The target is the biotin carboxyl carrier protein of acetyl-CoA carboxylase, from the PVC group.

Target sequence: MNLDDIKEIINLMTVHGLTEFEKEEEGVRIAIKKGMAQAPAPPAPLPAVVQSPPPAEPEVDDKCVLVKAPFVGTFYRAPSPESEPYVKVGQEISADTVLCIVEAMKVMNEIKAEVRGVVRDILVENAHVVQFGQPLFKIEKL

Starting minibinder: GYYERRYKNLSRAERREKRRMVKEALRDMNDGMPSISKRIKAMKRRGDSPEEIAAYEDAYDSIADRVLEIEEMLAAL

Predicted starting complex, target first:
Amino acid sequence: MNLDDIKEIINLMTVHGLTEFEKEEEGVRIAIKKGMAQAPAPPAPLPAVVQSPPPAEPEVDDKCVLVKAPFVGTFYRAPSPESEPYVKVGQEISADTVLCIVEAMKVMNEIKAEVRGVVRDILVENAHVVQFGQPLFKIEKL
Amino acid sequence: GYYERRYKNLSRAERREKRRMVKEALRDMNDGMPSISKRIKAMKRRGDSPEEIAAYEDAYDSIADRVLEIEEMLAAL
């Protein structure tokens, strides 16, 4: 269970008025208890919403994902110095589209998008070193 | 050499376009290398881990080797 899953659970607890959550998996026990302030809710009719909105209130960035460097290496936008870049800002790409190369220890690793979407930004300059986990591309998912 | 053979059948327009691309790549690498060297020196002053420093030194050497190859490409175009 990662940090993002925990945030979602806390959000669900807030929406539904839950004060305690507990999960146990393979000898690992996770318990989340919402603070001890104010046990009685004002009884806002919690969303006895006639319909659950789907996760339909996305903020602008909910659709965007970052493609990150898998290791320290040199970022190249093109397969060779005499070639056009793999992708441009605004280009529609698929999960199998190669976005760039990250080279380390003479090994060239093609970095694929792994999602279908539109390239919204290229965050690193050609021929610059990137660190593990450094964002390389911002992709808006389709 | 290799690049002379590789480029011998290019049209004049194709040569011009490839020369443009290769010059741009060379510029990018020449702009990037001093930044990496400065970063390595700063990492050494701070006492950053030898493994991290070695990764940046390897990247610098790889870019330097690629610059030599690009200069050979440009000479053939």

All structures and outcomes here are computed predictions rather than measurements, and real binding may differ.

## Trial 1: K18R

The binder's Lys18 only grazes target Glu82. What happens to affinity with K18R?

Prediction: Affinity falls.

The variant has no reliable bound pose, so contacts cannot explain why a change that preserves charge hurts. The starting design remains the template, the best design so far.

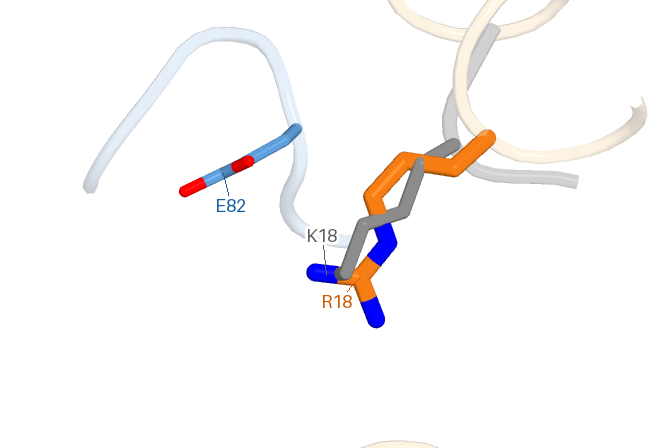
K18R overlaid on the earlier pose near target Glu82, with the old side chain gray, the new one orange and target residues blue. Here and below, any dashes link polar atoms that lie close in one sampled model; the discussion ignores those that don't recur across predictions.

## Trial 2: A55L and I70T

Binder Ala55 brushes target Val72, and binder Ile70 rests on target Pro81. How should A55L with I70T compare with the template?

Prediction: Binding is likely much improved.

Leu55 and its binder neighbor Tyr56 now pack against Val72, while Thr70 stays on Pro81. Binder Met29 loses its contact with target Tyr76, and binder Arg66 its salt bridge to target Glu103. Better hydrophobic cover for Val72 may outweigh those losses, though neither change is tested alone. Both enter the template.

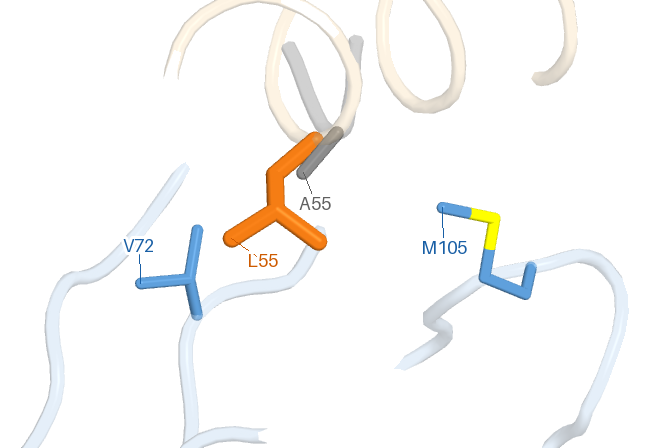
A55L near target Val72 and Met105, with the old binder overlaid on the new pose.

## Trial 3: M21L

Binder Met21 lies across target Glu82, Ser83 and Glu84. What is M21L likely to do to binding?

Prediction: Likely enhance it.

Leu21 touches the same loop residues. Leucine is less flexible than methionine, so it may give up less freedom on settling there. The template takes M21L.

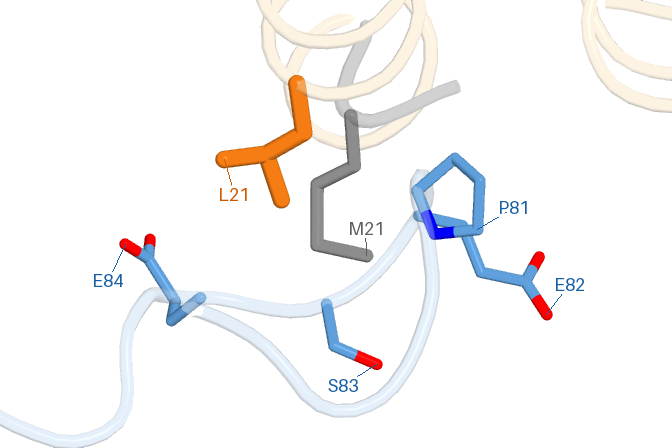
M21L beside target Pro81, Glu82, Ser83 and Glu84.

## Trial 4: E17P and A25E

Binder Glu17 sits near the like charge of target Glu84, and binder Ala25 lies against target Pro81. Would E17P with A25E be a step backward?

Prediction: Yes, binding worsens sharply.

Pro17 makes no lasting target contact. Glu25 keeps Pro81 and hydrogen-bonds to target Asn126, while binder Met73 gains target Glu82. These additions do not explain the loss. Proline may disturb the binder's second helix, or glutamate may be costly to bury.

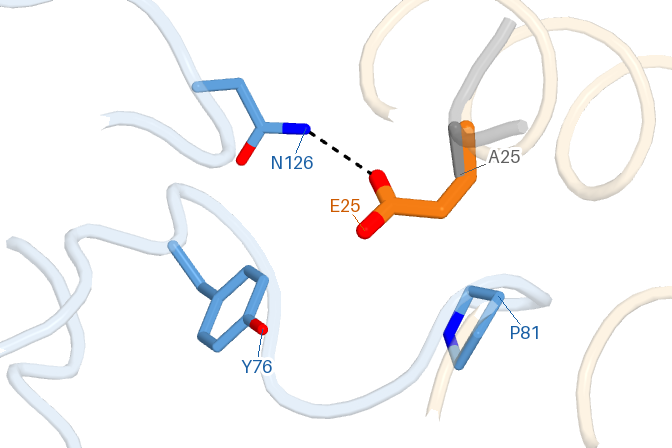
A25E among target Tyr76, Pro81 and Asn126.

## Trial 5: V22R and T70L

Binder Val22 and Thr70 press on target Glu82 and Pro81, respectively. How does affinity respond to V22R with T70L?

Prediction: Affinity falls steeply.

No convincing complex emerges. Arginine may be too bulky here despite the nearby negative charge, though T70L could share the blame.

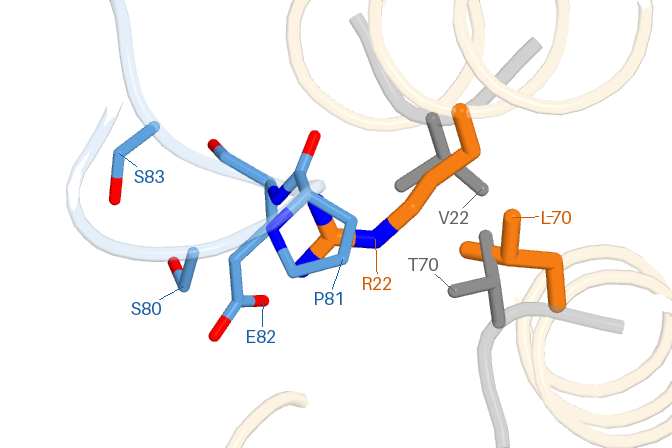
V22R and T70L overlaid on the earlier pose near target Ser80, Pro81, Glu82 and Ser83.

## Trial 6: Y7R and I36V

Binder Tyr7 leans on target Glu82 and hydrogen-bonds to it, while binder Ile36 meets target Val129. What should we expect from Y7R with I36V?

Prediction: Binding is likely far weaker than the template's.

The binder's placement becomes uncertain. Losing the aromatic ring, shortening a hydrophobic side chain, or both could be responsible.

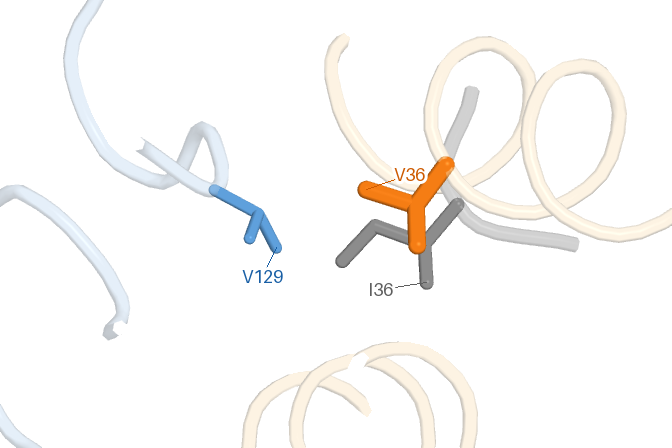
I36V beside target Val129.

## Trial 7: R39N and M73V

Binder Arg39 just reaches target Gln131, and binder Met73 sits against target Pro81. What are R39N and M73V likely to do to binding?

Prediction: Likely diminish it greatly.

There is no dependable pose to inspect. Valine may fall short of Pro81, and both new residues are poorer helix formers than those they replace.

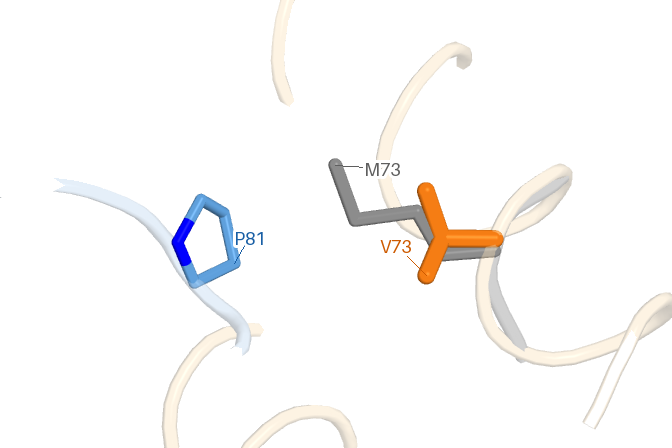
M73V overlaid on the earlier pose near target Pro81.

## Trial 8: E17K and L21M

Binder Glu17 faces target Glu84, and binder Leu21 spans target Glu82 to Glu84. Would E17K with L21M set the binder back?

Prediction: No, it is more like standing still.

Lys17 forms a salt bridge with Glu84. Met21 keeps Ser83 and Glu84 but loses Glu82, whose backbone gains a hydrogen bond from binder Lys18. A better charge match plausibly offsets giving up the favored leucine. The template is unchanged.

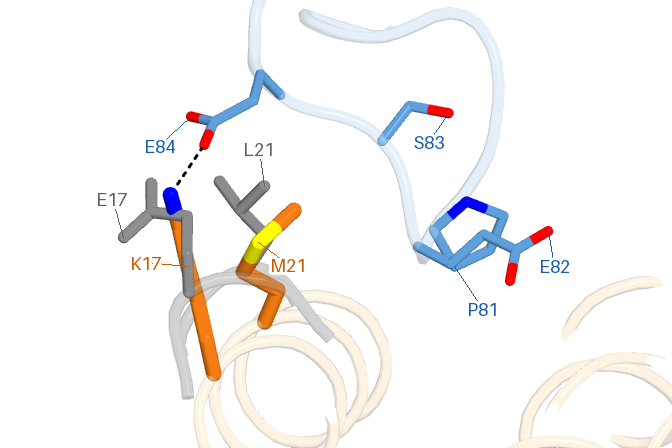
L21M and E17K beside target Pro81, Glu82, Ser83 and Glu84.

## Trial 9: R6E and L55K

Binder Arg6 forms a salt bridge with target Glu82, and in this template binder Leu55 skims target Met105. Where does affinity go with R6E and L55K?

Prediction: Affinity drops a long way.

The variant finds no clear pose. Glu6 could repel Glu82, while Lys55 brings a charge to a hydrophobic spot.

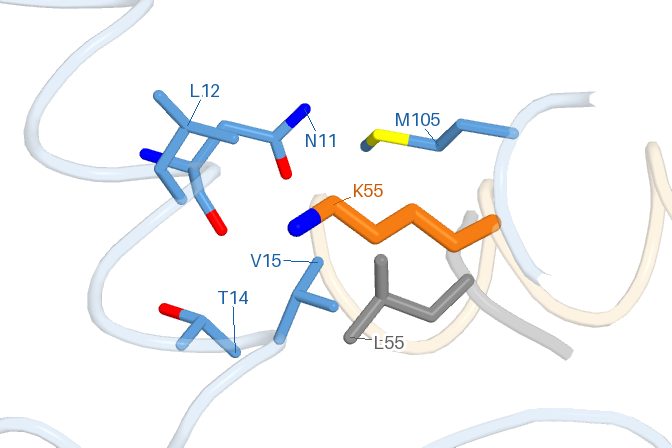
L55K overlaid on the earlier pose near target Asn11, Leu12, Thr14, Val15 and Met105.

## Trial 10: E17K and S35K

Binder Glu17 still faces target Glu84, while binder Ser35 has no consistent target partner. How should E17K with S35K fare against the template?

Prediction: Binding is likely improved.

Lys17 packs against Glu84 and forms a salt bridge with it. Lys35 bridges to target Glu125, and both rests on and hydrogen-bonds to target His128. Matching these acidic loops with positive charges probably helps, though each lysine's share is unknown. Both join the template.

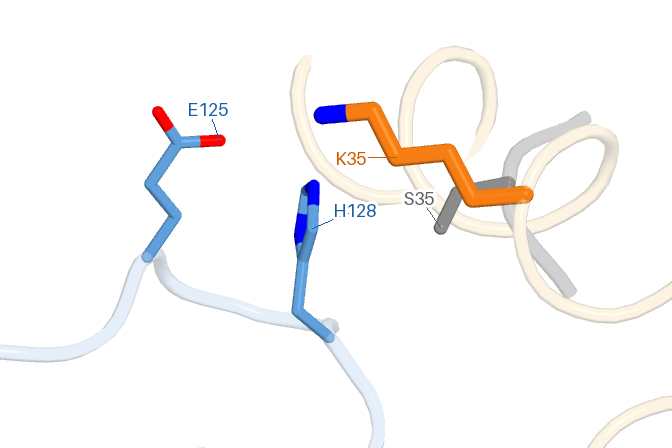
S35K beside target Glu125 and His128.

## Trial 11: R6A and S62E

Binder Arg6 pairs with target Glu82, and binder Ser62 hydrogen-bonds to target Lys106. How are R6A and S62E likely to affect binding?

Prediction: They likely weaken it severely.

No trustworthy pose results. Alanine cannot keep the salt bridge, and glutamate may fit poorly in serine's place.

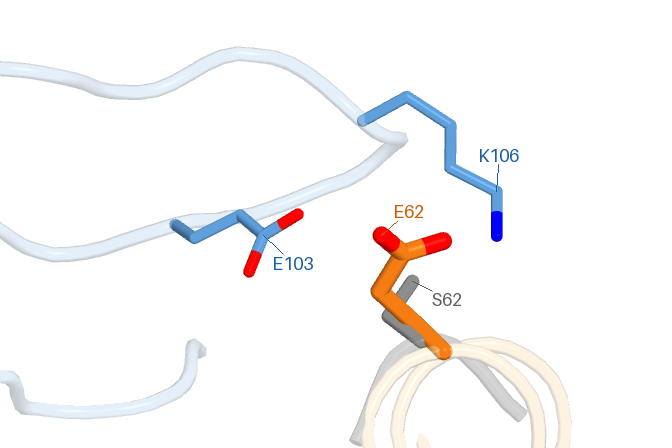
S62E overlaid on the earlier pose near target Glu103 and Lys106.

## Trial 12: V22E and S62H

Binder Val22 touches target Glu82, while binder Ser62 holds its hydrogen bond to target Lys106. Would V22E with S62H lose ground?

Prediction: Yes, binding gets much worse.

The bound arrangement is unclear. Glu22 may repel Glu82, and histidine may crowd the serine site. Variants with either charge at position 22 fare badly, hinting at a nonpolar preference, but each carries a second change.

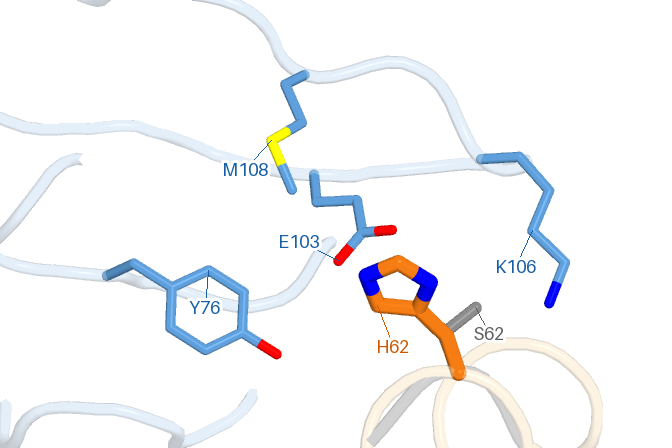
S62H overlaid on the earlier pose near target Tyr76, Glu103, Lys106 and Met108.

## Trial 13: R66E

Binder Arg66 lies against target Tyr76. What does R66E do to affinity?

Prediction: Affinity falls sharply.

The binder cannot be placed with confidence. Glutamate probably sacrifices arginine's packing on the ring and may repel nearby target Glu103.

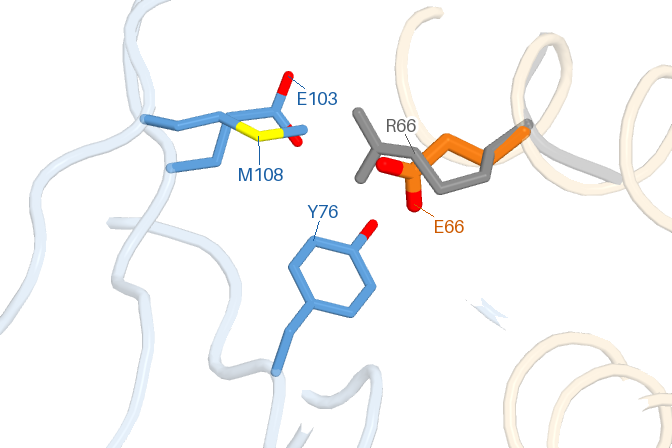
R66E overlaid on the earlier pose near target Tyr76, Glu103 and Met108.

## Trial 14: A59K

Binder Ala59 lightly touches target Thr74 and Val129. How should A59K measure up to the template?

Prediction: Binding is likely badly impaired.

No settled pose appears. Light contact need not mean spare room, and a long, charged lysine may not fit here.

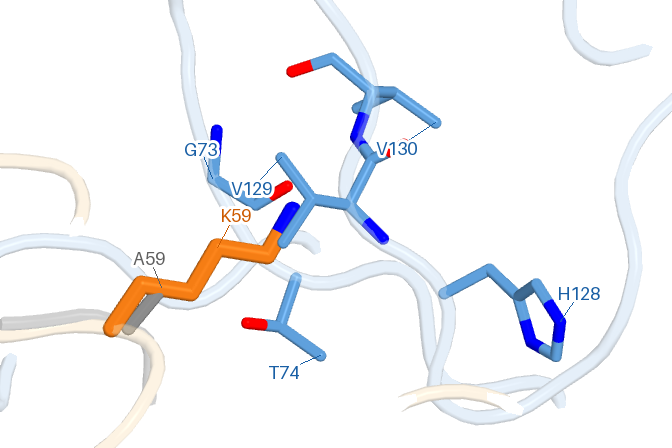
A59K overlaid on the earlier pose near target Gly73, Thr74, His128, Val129 and Val130.

## Trial 15: Y7F and K35E

Binder Tyr7 packs against and hydrogen-bonds to target Glu82, while binder Lys35 engages target Glu125 and His128. What will Y7F with K35E probably do to binding?

Prediction: Likely reduce it a great deal.

Phe7 keeps the packing but lacks the hydroxyl for the hydrogen bond. Glu35 has no stable target contact, and binder Lys18 loses a salt bridge to Glu82. Together, these lost polar contacts probably explain the drop.

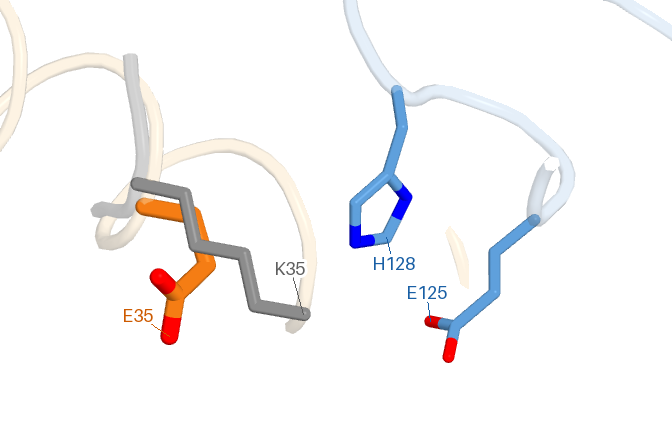
K35E beside target Glu125 and His128.

## Trial 16: S62E

Binder Ser62 hydrogen-bonds to target Lys106. Would S62E alone be a step backward?

Prediction: Yes, binding worsens greatly.

Although glutamate could in principle pair with Lys106, no credible pose emerges. Extra bulk or repulsion from target Glu103 may be the cause. S62E could therefore account for Trial 11, leaving the cost of R6A unknown.

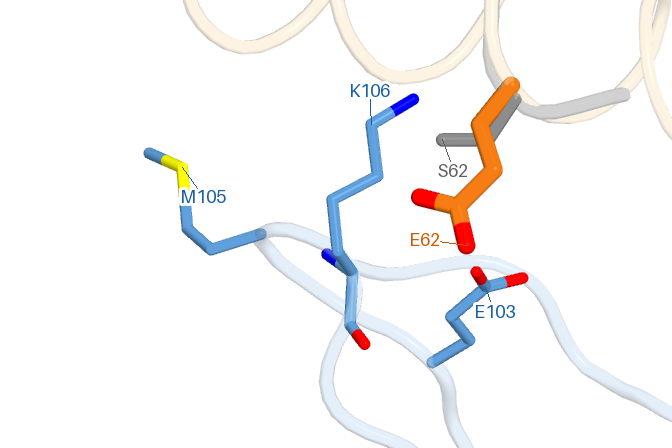
S62E overlaid on the earlier pose near target Glu103, Met105 and Lys106.

## The final design

The best design carries M21L, A55L, I70T, E17K and S35K, and is predicted to bind far better than the start, with a confidently modelled interface.

Final sequence: GYYERRYKNLSRAERRKKRRLVKEALRDMNDGMPKISKRIKAMKRRGDSPEEIALYEDAYDSIADRVLETEEMLAAL

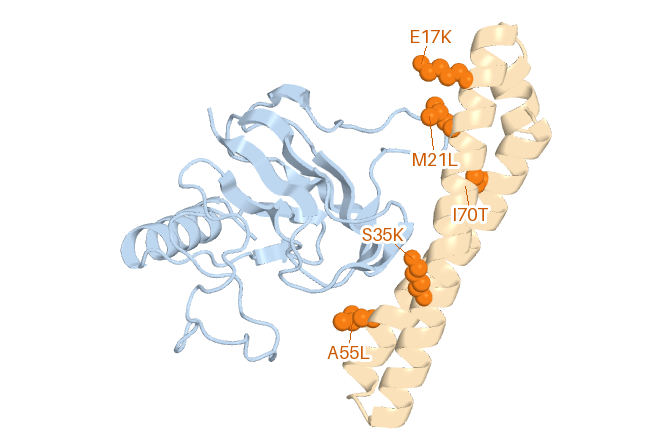
The final complex, with the target pale blue, the binder pale orange and side chains that differ from the start as orange spheres.

## What this target wants

The predictions favor positive charges facing the target's acidic loops: binder Arg6 and Lys18 at Glu82, Lys17 at Glu84, and Lys35 at Glu125. Charge is not everything, since lysine outperforms arginine at position 18.

They also favor close packing. Binder Tyr7, Leu21, Val22, Ala25, Thr70 and Met73 line the target loop from Pro81 to Glu84, with leucine preferred over methionine at 21. The binder's hydrophobic Ile36, Leu55 and Tyr56 cover target Val72 and Val129, and its long Arg66 rests on target Tyr76. Binder positions 59 and 62 appear to need small side chains.

The clearest things to avoid in the binder are lysine at 59 and glutamate at 62 or 66. Paired changes also argue, less directly, against proline at 17, charge at 22 or 55, and acidic residues at 6, 25 or 35.